# Mutations in a minibinder against a YopX domain protein

The starting design is a helical minibinder of 63 residues that lays its first two helices against a mostly loop-built surface of the target, a YopX protein domain-containing protein. Nothing here has been assayed: the structures and all effects on binding are computed.

Target sequence: MNREILFRAKHIHTIPDNEHLNGTWAHGYLSDKDYIYDKSLEGEFLVDENTICQYTGLHDKNGKRIWENDILMCHDNPKDLVKAVFGEFNVIEVESEEVIDSVIGWHYEVIPTDELSKCEPFCYSMPLTDTYIKLNEMEVVGNVFDNPKLLEEENVHGTD

Starting design: SYSPEYIEILKIRLKILIRKVLEKGGTENRIKAIDKIVEILAEYLGSPEKAIEIVEEVIKEVQ

In silico complex, binder last:
Amino acid sequence: MNREILFRAKHIHTIPDNEHLNGTWAHGYLSDKDYIYDKSLEGEFLVDENTICQYTGLHDKNGKRIWENDILMCHDNPKDLVKAVFGEFNVIEVESEEVIDSVIGWHYEVIPTDELSKCEPFCYSMPLTDTYIKLNEMEVVGNVFDNPKLLEEENVHGTD
Amino acid sequence: SYSPEYIEILKIRLKILIRKVLEKGGTENRIKAIDKIVEILAEYLGSPEKAIEIVEEVIKEVQ
Repeated sequence: MNREILFRAKHIHTIPDNEHLNGTWAHGYLSDKDYIYDKSLEGEFLVDENTICQYTGLHDKNGKRIWENDILMCHDNPKDLVKAVFGEFNVIEVESEEVIDSVIGWHYEVIPTDELSKCEPFCYSMPLTDTYIKLNEMEVVGNVFDNPKLLEEENVHGTD
Repeated sequence: SYSPEYIEILKIRLKILIRKVLEKGGTENRIKAIDKIVEILAEYLGSPEKAIEIVEEVIKEVQ
């Protein structure tokens, strides 16, 4: 599969001509740390460098592109959420719990929605691959910037 | 619905968790932990009966 190196980030403009774009995403080729050339808008735009997300090269179950910091729902279950991350993670032999490697790459982190998802091994990061996307029936449902509420734990107090 | 392949992975993960629960001291704490696992899985799977069946199978295999 031939993958482009693509980024998205949020528009951040202080001049009136472009202020209507603020809060929306530019997608395309990153330059000068804070500009994205967006072909669909036919221009190069100033973006918020704190919101820069890289394209993973992968698609969810519906063919939607998966970006860094996307939130993915597994098995159509709103309590079964993961986050797409690039970085170091452990490869664990499931039955032995042995760490057999530590790799740098695309993986998913479990969002702790209940007590089970906080426990080993249910809390372990796993490789983000076409196989795991299919197995978990992953669907993009948001991202950490637009949907910070999805990162919040379900908190059950006796005073509900 | 969950594929048979996913259910098999779920059982493997449950074996690991339940083995750790059974290694802890205190019979009362073990019972509470197992009951909580069943409760959460029943919600996750949409079936208390399926959750109990899976957890009982896993406990038998671990012991």

Below, residues numbered up to 63 are the binder's, and those with higher numbers are the target's. On binder helix 1, Leu10, Arg13, Leu14 and Leu17 gather around target Phe122, while Ile12 and Ile16 rest on Val94. Near the binder's N terminus, Tyr2 and Tyr6 meet His75, and Glu5, Tyr6 and Ile9 cover Leu135. Farther along, Lys20 forms salt bridges with Glu97 and Glu120. From helix 2, Ile40 lies against Glu115 and Leu116, Glu43 pairs with Lys79, and Tyr44 hydrogen-bonds to Asp80.

Each step mutates the reference, meaning the best design so far, and is judged against it.

Step 1. Leu10Phe enlarges a side chain touching Phe122, and Lys20Tyr replaces the partner of Glu97 and Glu120. The pair is predicted to diminish binding sharply, and the model cannot place the binder reliably. Losing a positive charge between two carboxylates is a plausible cause, though Phe10 may also crowd the target's ring.

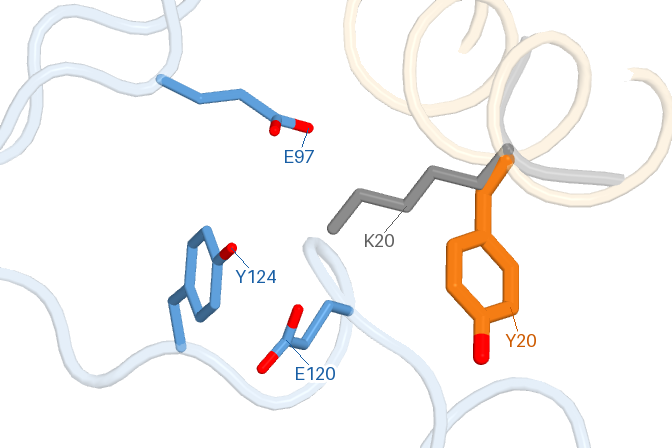
Lys20Tyr overlaid on the reference pose near Glu97, Glu120 and Tyr124, with the old side chain gray, the new one orange and target residues blue. Throughout, dashed lines are the polar contacts of just the one model drawn; the text goes by what most predictions agree on, which may be fewer bonds.

Step 2. Lys36Thr shortens a helix 2 residue that only grazes Glu115. It is predicted to improve binding, and the variant becomes the reference. Thr36 touches Glu115 just as lightly, and Glu5 eases away from Leu135, so the contacts do not explain the gain.

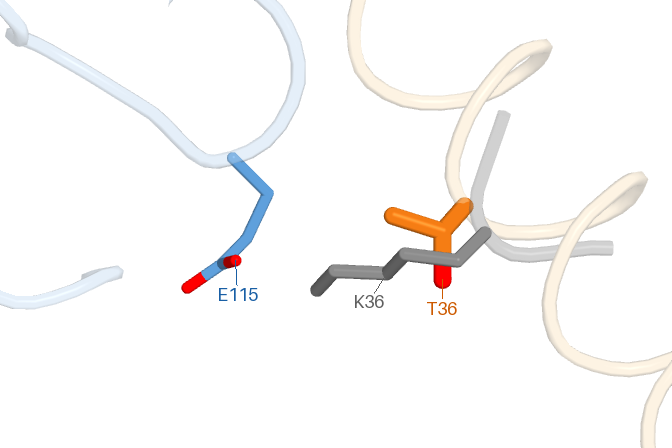
Lys36Thr beside target Glu115.

Step 3. Ile16Arg puts a charge where isoleucine lies against Glu97 and Pro121, and Glu43Met replaces the partner of Lys79. By the model, this variant is far less likely to bind. No dependable pose emerges. Arginine may be too long for this spot despite the nearby acids, and methionine cannot form a salt bridge.

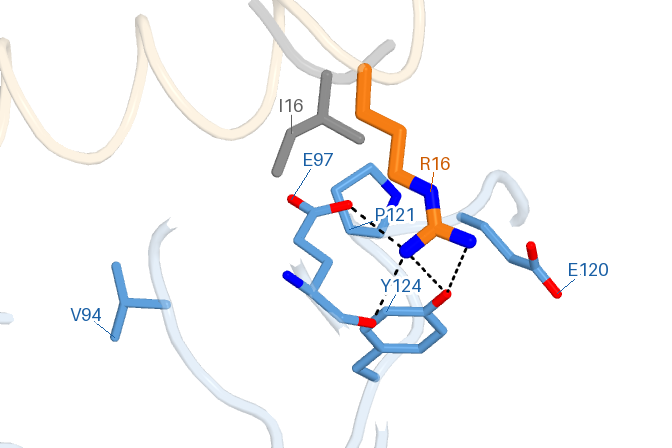
Ile16Arg among target Val94, Glu97, Glu120 and Pro121.

Step 4. Ile16Pro changes the same contact with Glu97 and Pro121 on its own. The mutation is predicted to be very damaging. Pro16 keeps only Glu97, Leu17 leaves Cys119 and Phe122, and Lys20 loses Glu120, although Tyr2 and Tyr44 gain contacts. Proline lacks a backbone NH and probably distorts this stretch of helix.

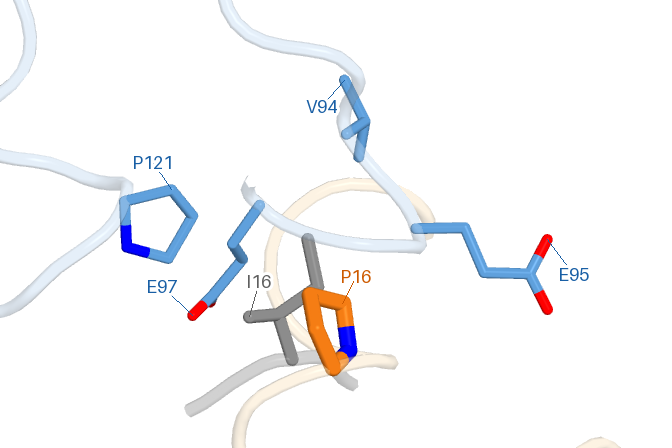
Ile16Pro with target Val94, Glu95, Glu97 and Pro121.

Step 5. Leu10Val and Leu14Ile give beta-branched side chains to two residues resting on Phe122. The variant is predicted to bind much more weakly. Ile14 stays on the ring and Ile16 gains Glu95, but Val10 hardly reaches Phe122. The ring seems to need leucine's reach, and beta branching may also weaken the helix.

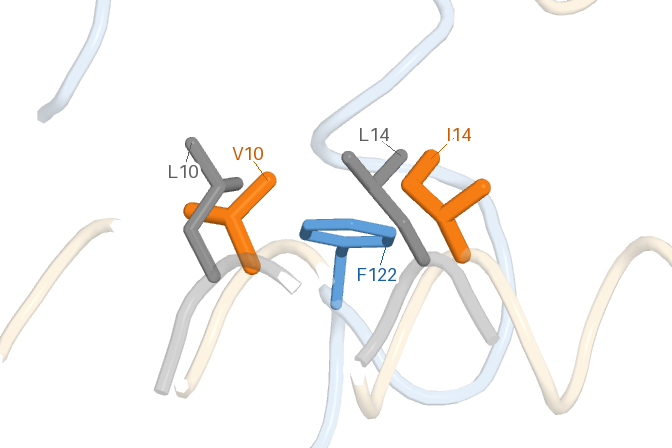
Leu10Val and Leu14Ile around target Phe122.

Step 6. Glu5Val and Leu41Glu alter residues in marginal contact with Leu135 and Leu116, respectively. Together they are predicted to impair binding severely. The binder's position becomes uncertain. Such slight contacts explain little, but a charge at position 41 may upset packing between the binder's own helices.

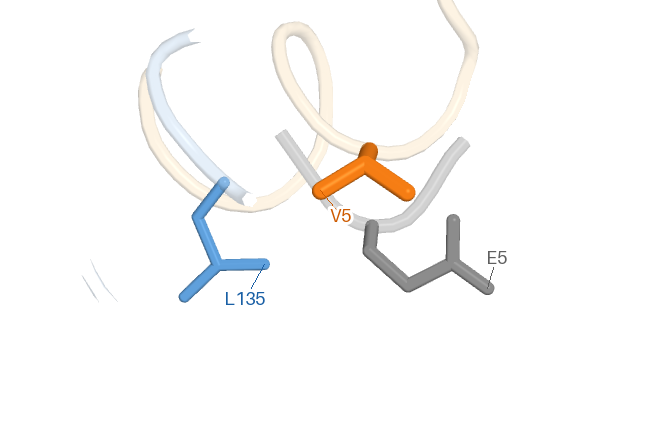
Glu5Val next to target Leu135.

Step 7. Glu5Tyr changes the residue skimming Leu135, while Leu17Lys changes one seated on Cys119 and Phe122. Binding is predicted to diminish greatly, and the model finds no convincing complex. The likelier cause is a lysine charge pressed against a nonpolar patch, although Tyr5 may contribute.

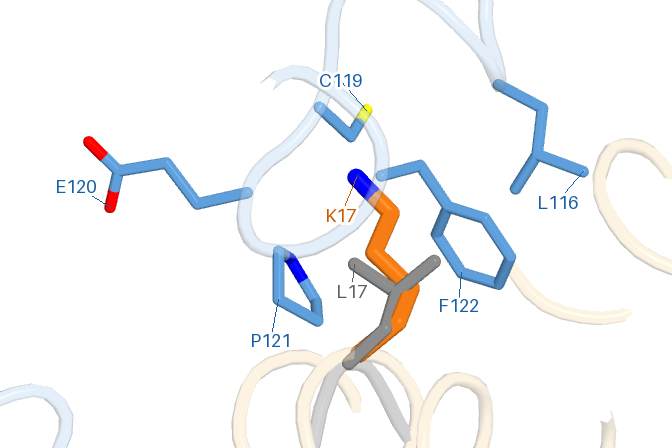
Leu17Lys overlaid on the reference pose near target Leu116, Cys119 and Phe122.

Step 8. Tyr2Pro removes a ring from His75, and Ile40Arg replaces the side chain lying on Glu115 and Leu116. The combination is predicted to be highly damaging. With no trustworthy pose to inspect, one can only infer that nonpolar contact suffers at both sites and that nearby acids do not compensate.

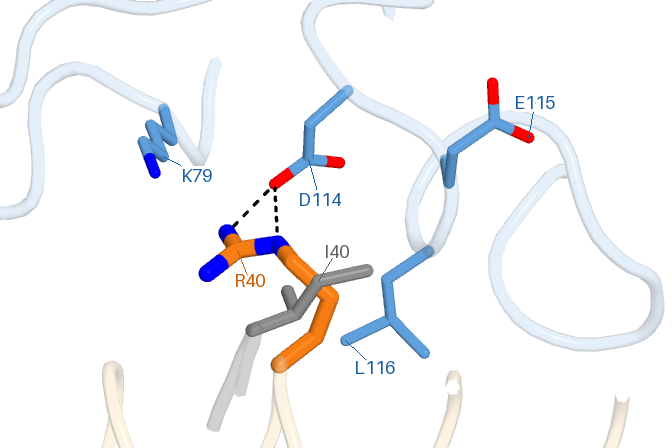
Ile40Arg with target Lys79, Asp114, Glu115 and Leu116.

Step 9. Glu5Pro alters the light contact with Leu135, and Arg13Ile shortens a side chain stretched over Pro121 and Phe122. The model makes this design much less likely to bind and leaves its placement unresolved. Isoleucine may lack the necessary reach, and proline may disturb the start of helix 1.

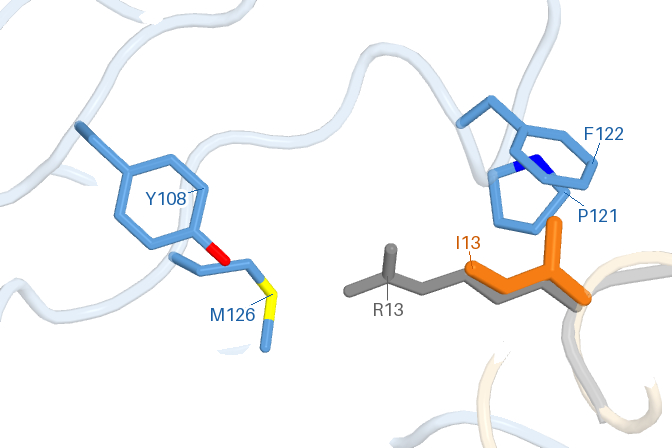
Arg13Ile overlaid on the reference pose near target Tyr108, Pro121, Phe122 and Met126.

Step 10. Tyr6Phe takes the hydroxyl off the ring touching His75 and Leu135, and Arg13Glu reverses the charge over Pro121 and Phe122. The result is predicted to bind more weakly. Both new residues keep the old partners, so the cost may be electrostatic, as Glu13 faces an already acidic surface.

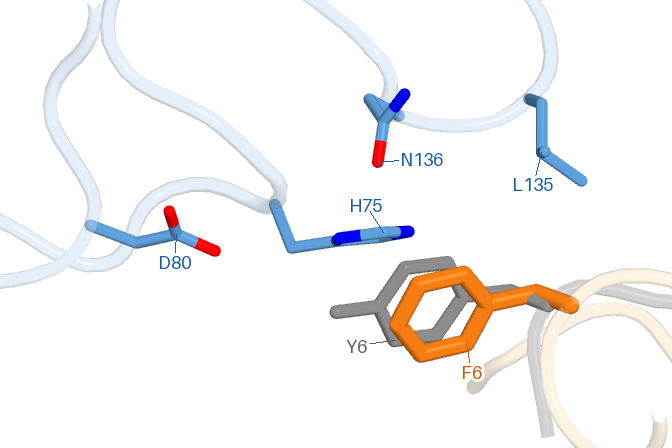
Tyr6Phe among target His75, Asp80, Leu135 and Asn136.

Step 11. Ile16Val trims the residue on Glu97 and Pro121, and Glu49Lys reverses a helix 3 charge with no lasting target contact. The pair is predicted to boost binding, and both mutations join the reference. Val16 keeps its partners and adds Glu95, which also forms a salt bridge with Lys15. Glu5 regains Leu135, and Ile40 reaches Asp114. Valine may let the helix settle closer, while Lys49 may suit the acidic target from a distance; their shares cannot be separated.

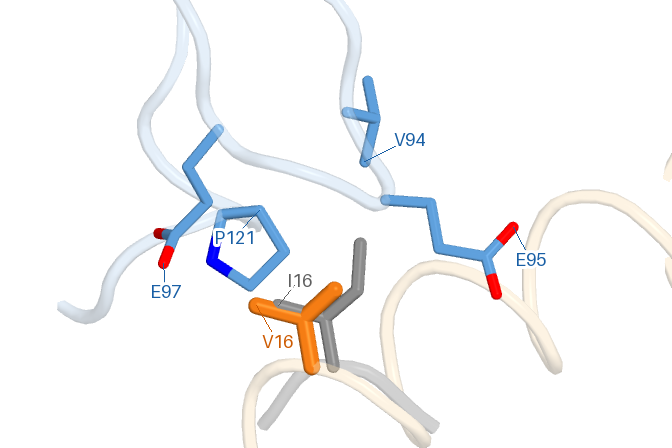
Ile16Val with target Val94, Glu95, Glu97 and Pro121.

Step 12. Val16Thr brings a hydroxyl to the contact with Glu95, Glu97 and Pro121, and Leu17Val shortens the residue on Cys119 and Phe122. This is predicted to impair binding greatly. Thr16 holds only Pro121 and Val17 only Phe122, though Ile12 picks up Val94. Thinner packing at the center is the likely reason.

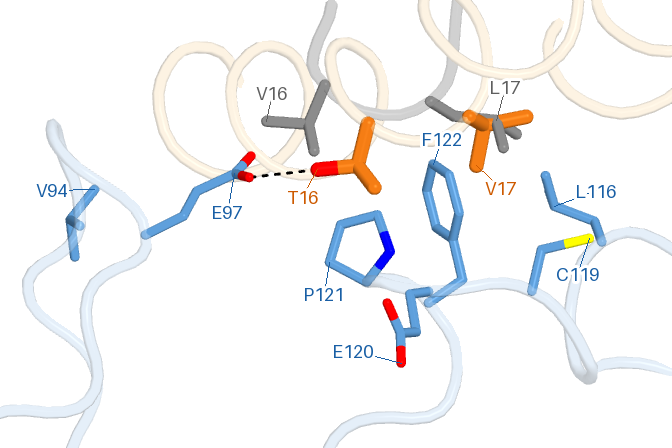
Val16Thr and Leu17Val facing target Glu97, Cys119, Pro121 and Phe122.

Step 13. Lys20Ile replaces the bridge to Glu97 and Glu120, and Ile40Leu reshapes the contact with Asp114, Glu115 and Leu116. The design is predicted to bind far more weakly. Both new side chains merely brush the target, and the binder shifts: Tyr2 leaves His75, and Glu5 and Tyr6 leave Leu135. Ser3 and Tyr6 find new hydrogen bonds, but Glu5 approaches the like-charged Glu137. As in step 1, losing Lys20 may remove an anchor.

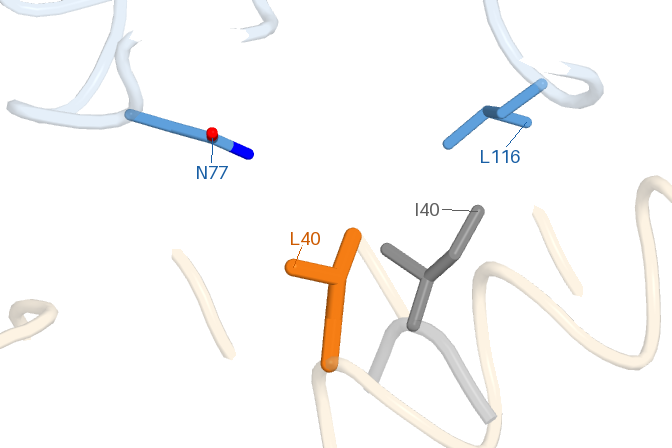
Ile40Leu near target Asn77 and Leu116, with the earlier binder overlaid on the new pose.

Step 14. Tyr6Asn swaps the ring on His75 and Leu135 for a small amide, and Arg13Lys changes the basic residue over Pro121 and Phe122. These mutations are predicted to be advantageous, and both are carried forward. Asn6 stays against His75 and hydrogen-bonds to the Leu135 backbone, while Lys13 keeps arginine's partners. Ser1 gains a backbone-to-backbone hydrogen bond with His75, and Tyr2 hydrogen-bonds to Asn77 and Asp80. The smaller residue 6 may let the N terminus draw closer, though Lys13 could also help.

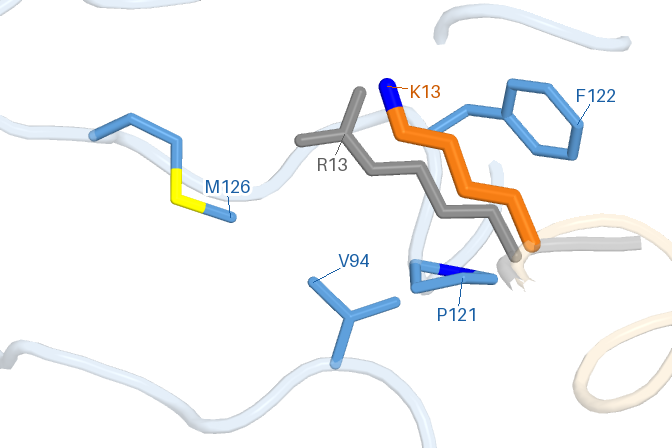
Arg13Lys with target Val94, Pro121, Phe122 and Met126.

Step 15. Leu14Trp enlarges a contact with Phe122, and Glu43Leu replaces the acid paired with Lys79. Predicted binding diminishes steeply, and no reliable arrangement is found. Tryptophan may be too bulky beside the ring, and leucine gives up the salt bridge.

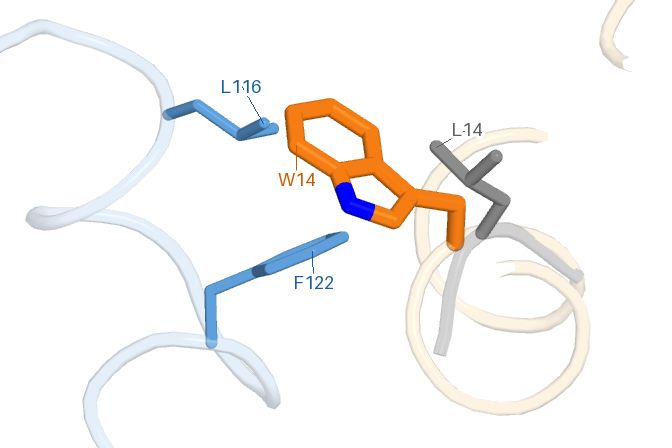
Leu14Trp overlaid on the reference pose by target Leu116 and Phe122.

Step 16. Ile12Arg changes a residue now resting on Glu95, and Lys13Ile changes the one across Pro121 and Phe122. They are predicted to be strongly damaging, leaving the pose in doubt. The echo of step 9 suggests that isoleucine fits position 13 poorly, but neither step tests it alone.

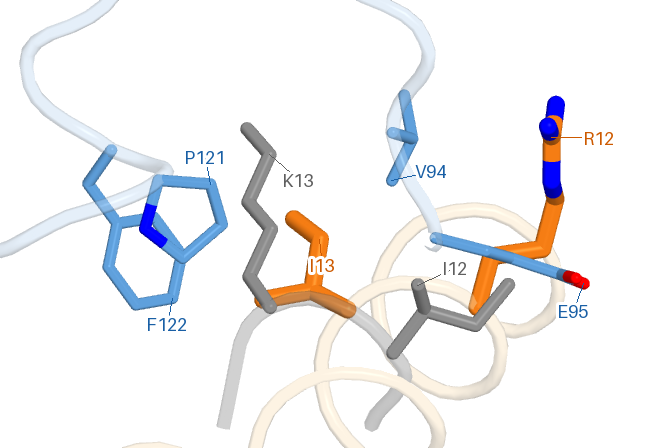
Ile12Arg and Lys13Ile opposite target Val94, Glu95, Pro121 and Phe122.

Step 17. Lys13Met removes the charge over Pro121 and Phe122, and Val16Ala shrinks the contact with Glu95, Glu97 and Pro121. Binding is far less likely, by the model, which cannot dock the variant with confidence. Alanine may leave a gap, and methionine offers length without attraction to the target's acids.

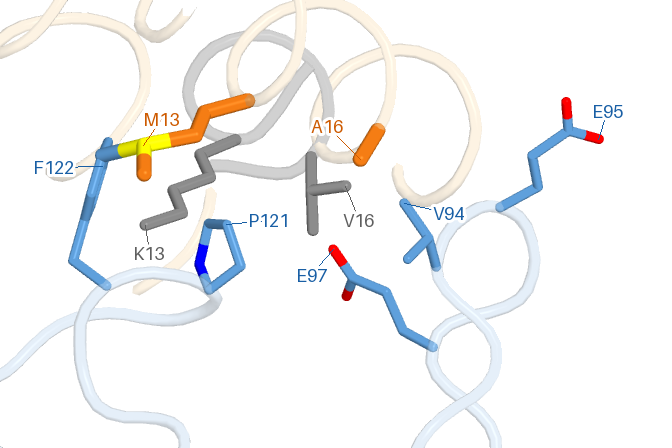
Lys13Met and Val16Ala with target Glu95, Glu97, Pro121 and Phe122.

Step 18. Lys13Arg restores arginine over Pro121 and Phe122. Tyr44Phe alters a residue that now lies against Lys79, Asp114 and Leu116 and hydrogen-bonds to Asp114. The two are predicted to impair binding heavily, with no credible pose. Since earlier references accommodate Arg13, suspicion falls on the missing hydroxyl, although arginine might behave differently alongside Asn6.

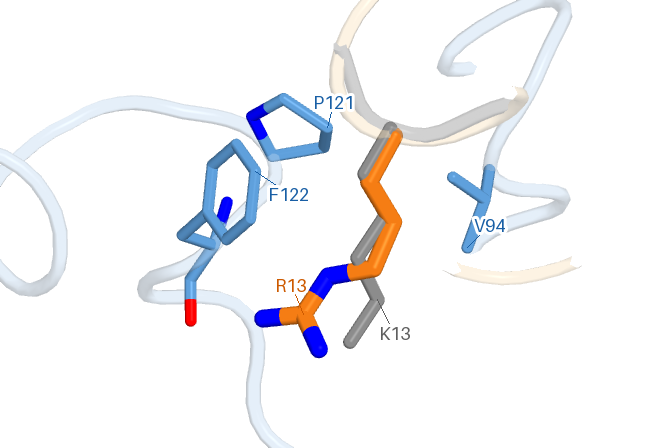
Lys13Arg overlaid on the reference pose near target Val94, Pro121 and Phe122.

Step 19. Ser1His changes the residue whose backbone bonds to His75, and Asn6Glu replaces the amide that touches His75 and bonds to the Leu135 backbone. The variant is predicted to bind more weakly. His1 only grazes His75 and Glu137. Glu6 hydrogen-bonds to His75 but sits near Glu137, so repulsion and the lost backbone bonds probably outweigh the new contact.

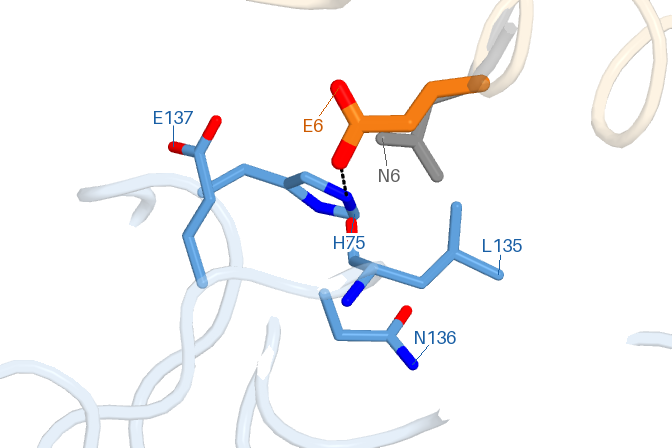
Asn6Glu among target His75, Leu135, Asn136 and Glu137.

The best design is the reference from step 14, carrying Tyr6Asn, Arg13Lys, Ile16Val, Lys36Thr and Glu49Lys. It is predicted to bind much more tightly than the start, with a confidently modelled interface.

Final design: SYSPENIEILKIKLKVLIRKVLEKGGTENRIKAIDTIVEILAEYLGSPKKAIEIVEEVIKEVQ

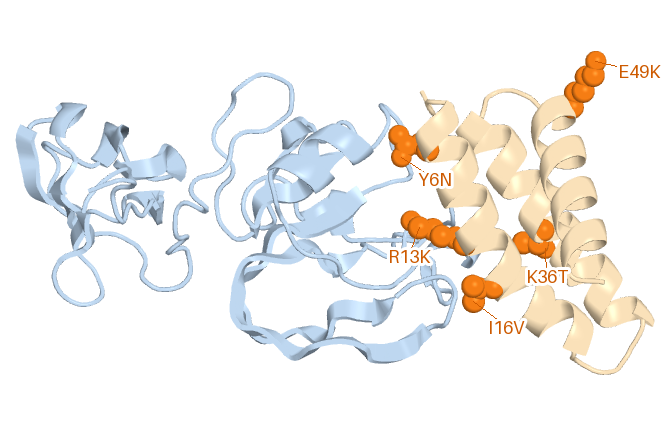
The final complex, with the target pale blue, the binder pale orange and side chains that differ from the start as orange spheres.

Against this target, the predictions favor a nonpolar center with charged and hydrogen-bonding edges. On binder helix 1, that means leucines at 10, 14 and 17 around target Phe122, a compact valine at 16 on Pro121, and a long, positive side chain at 13. Lysines at 15 and 20 meet target Glu95, Glu97 and Glu120. At the N terminus, Ser1, Tyr2 and a small neutral amide at 6 supply hydrogen bonds. On helix 2, they favor threonine at 36, isoleucine at 40, an acid at 43 for Lys79 and a tyrosine at 44 for Asp114.

They disfavor proline in the middle of helix 1, acids at 6 or 13, shorter, bulkier or charged replacements for the leucines around Phe122, and loss of the salt bridges at 20 and 43. Only Lys36Thr and Ile16Pro are tested singly, so the other preferences are inferred from paired mutations and modelled contacts.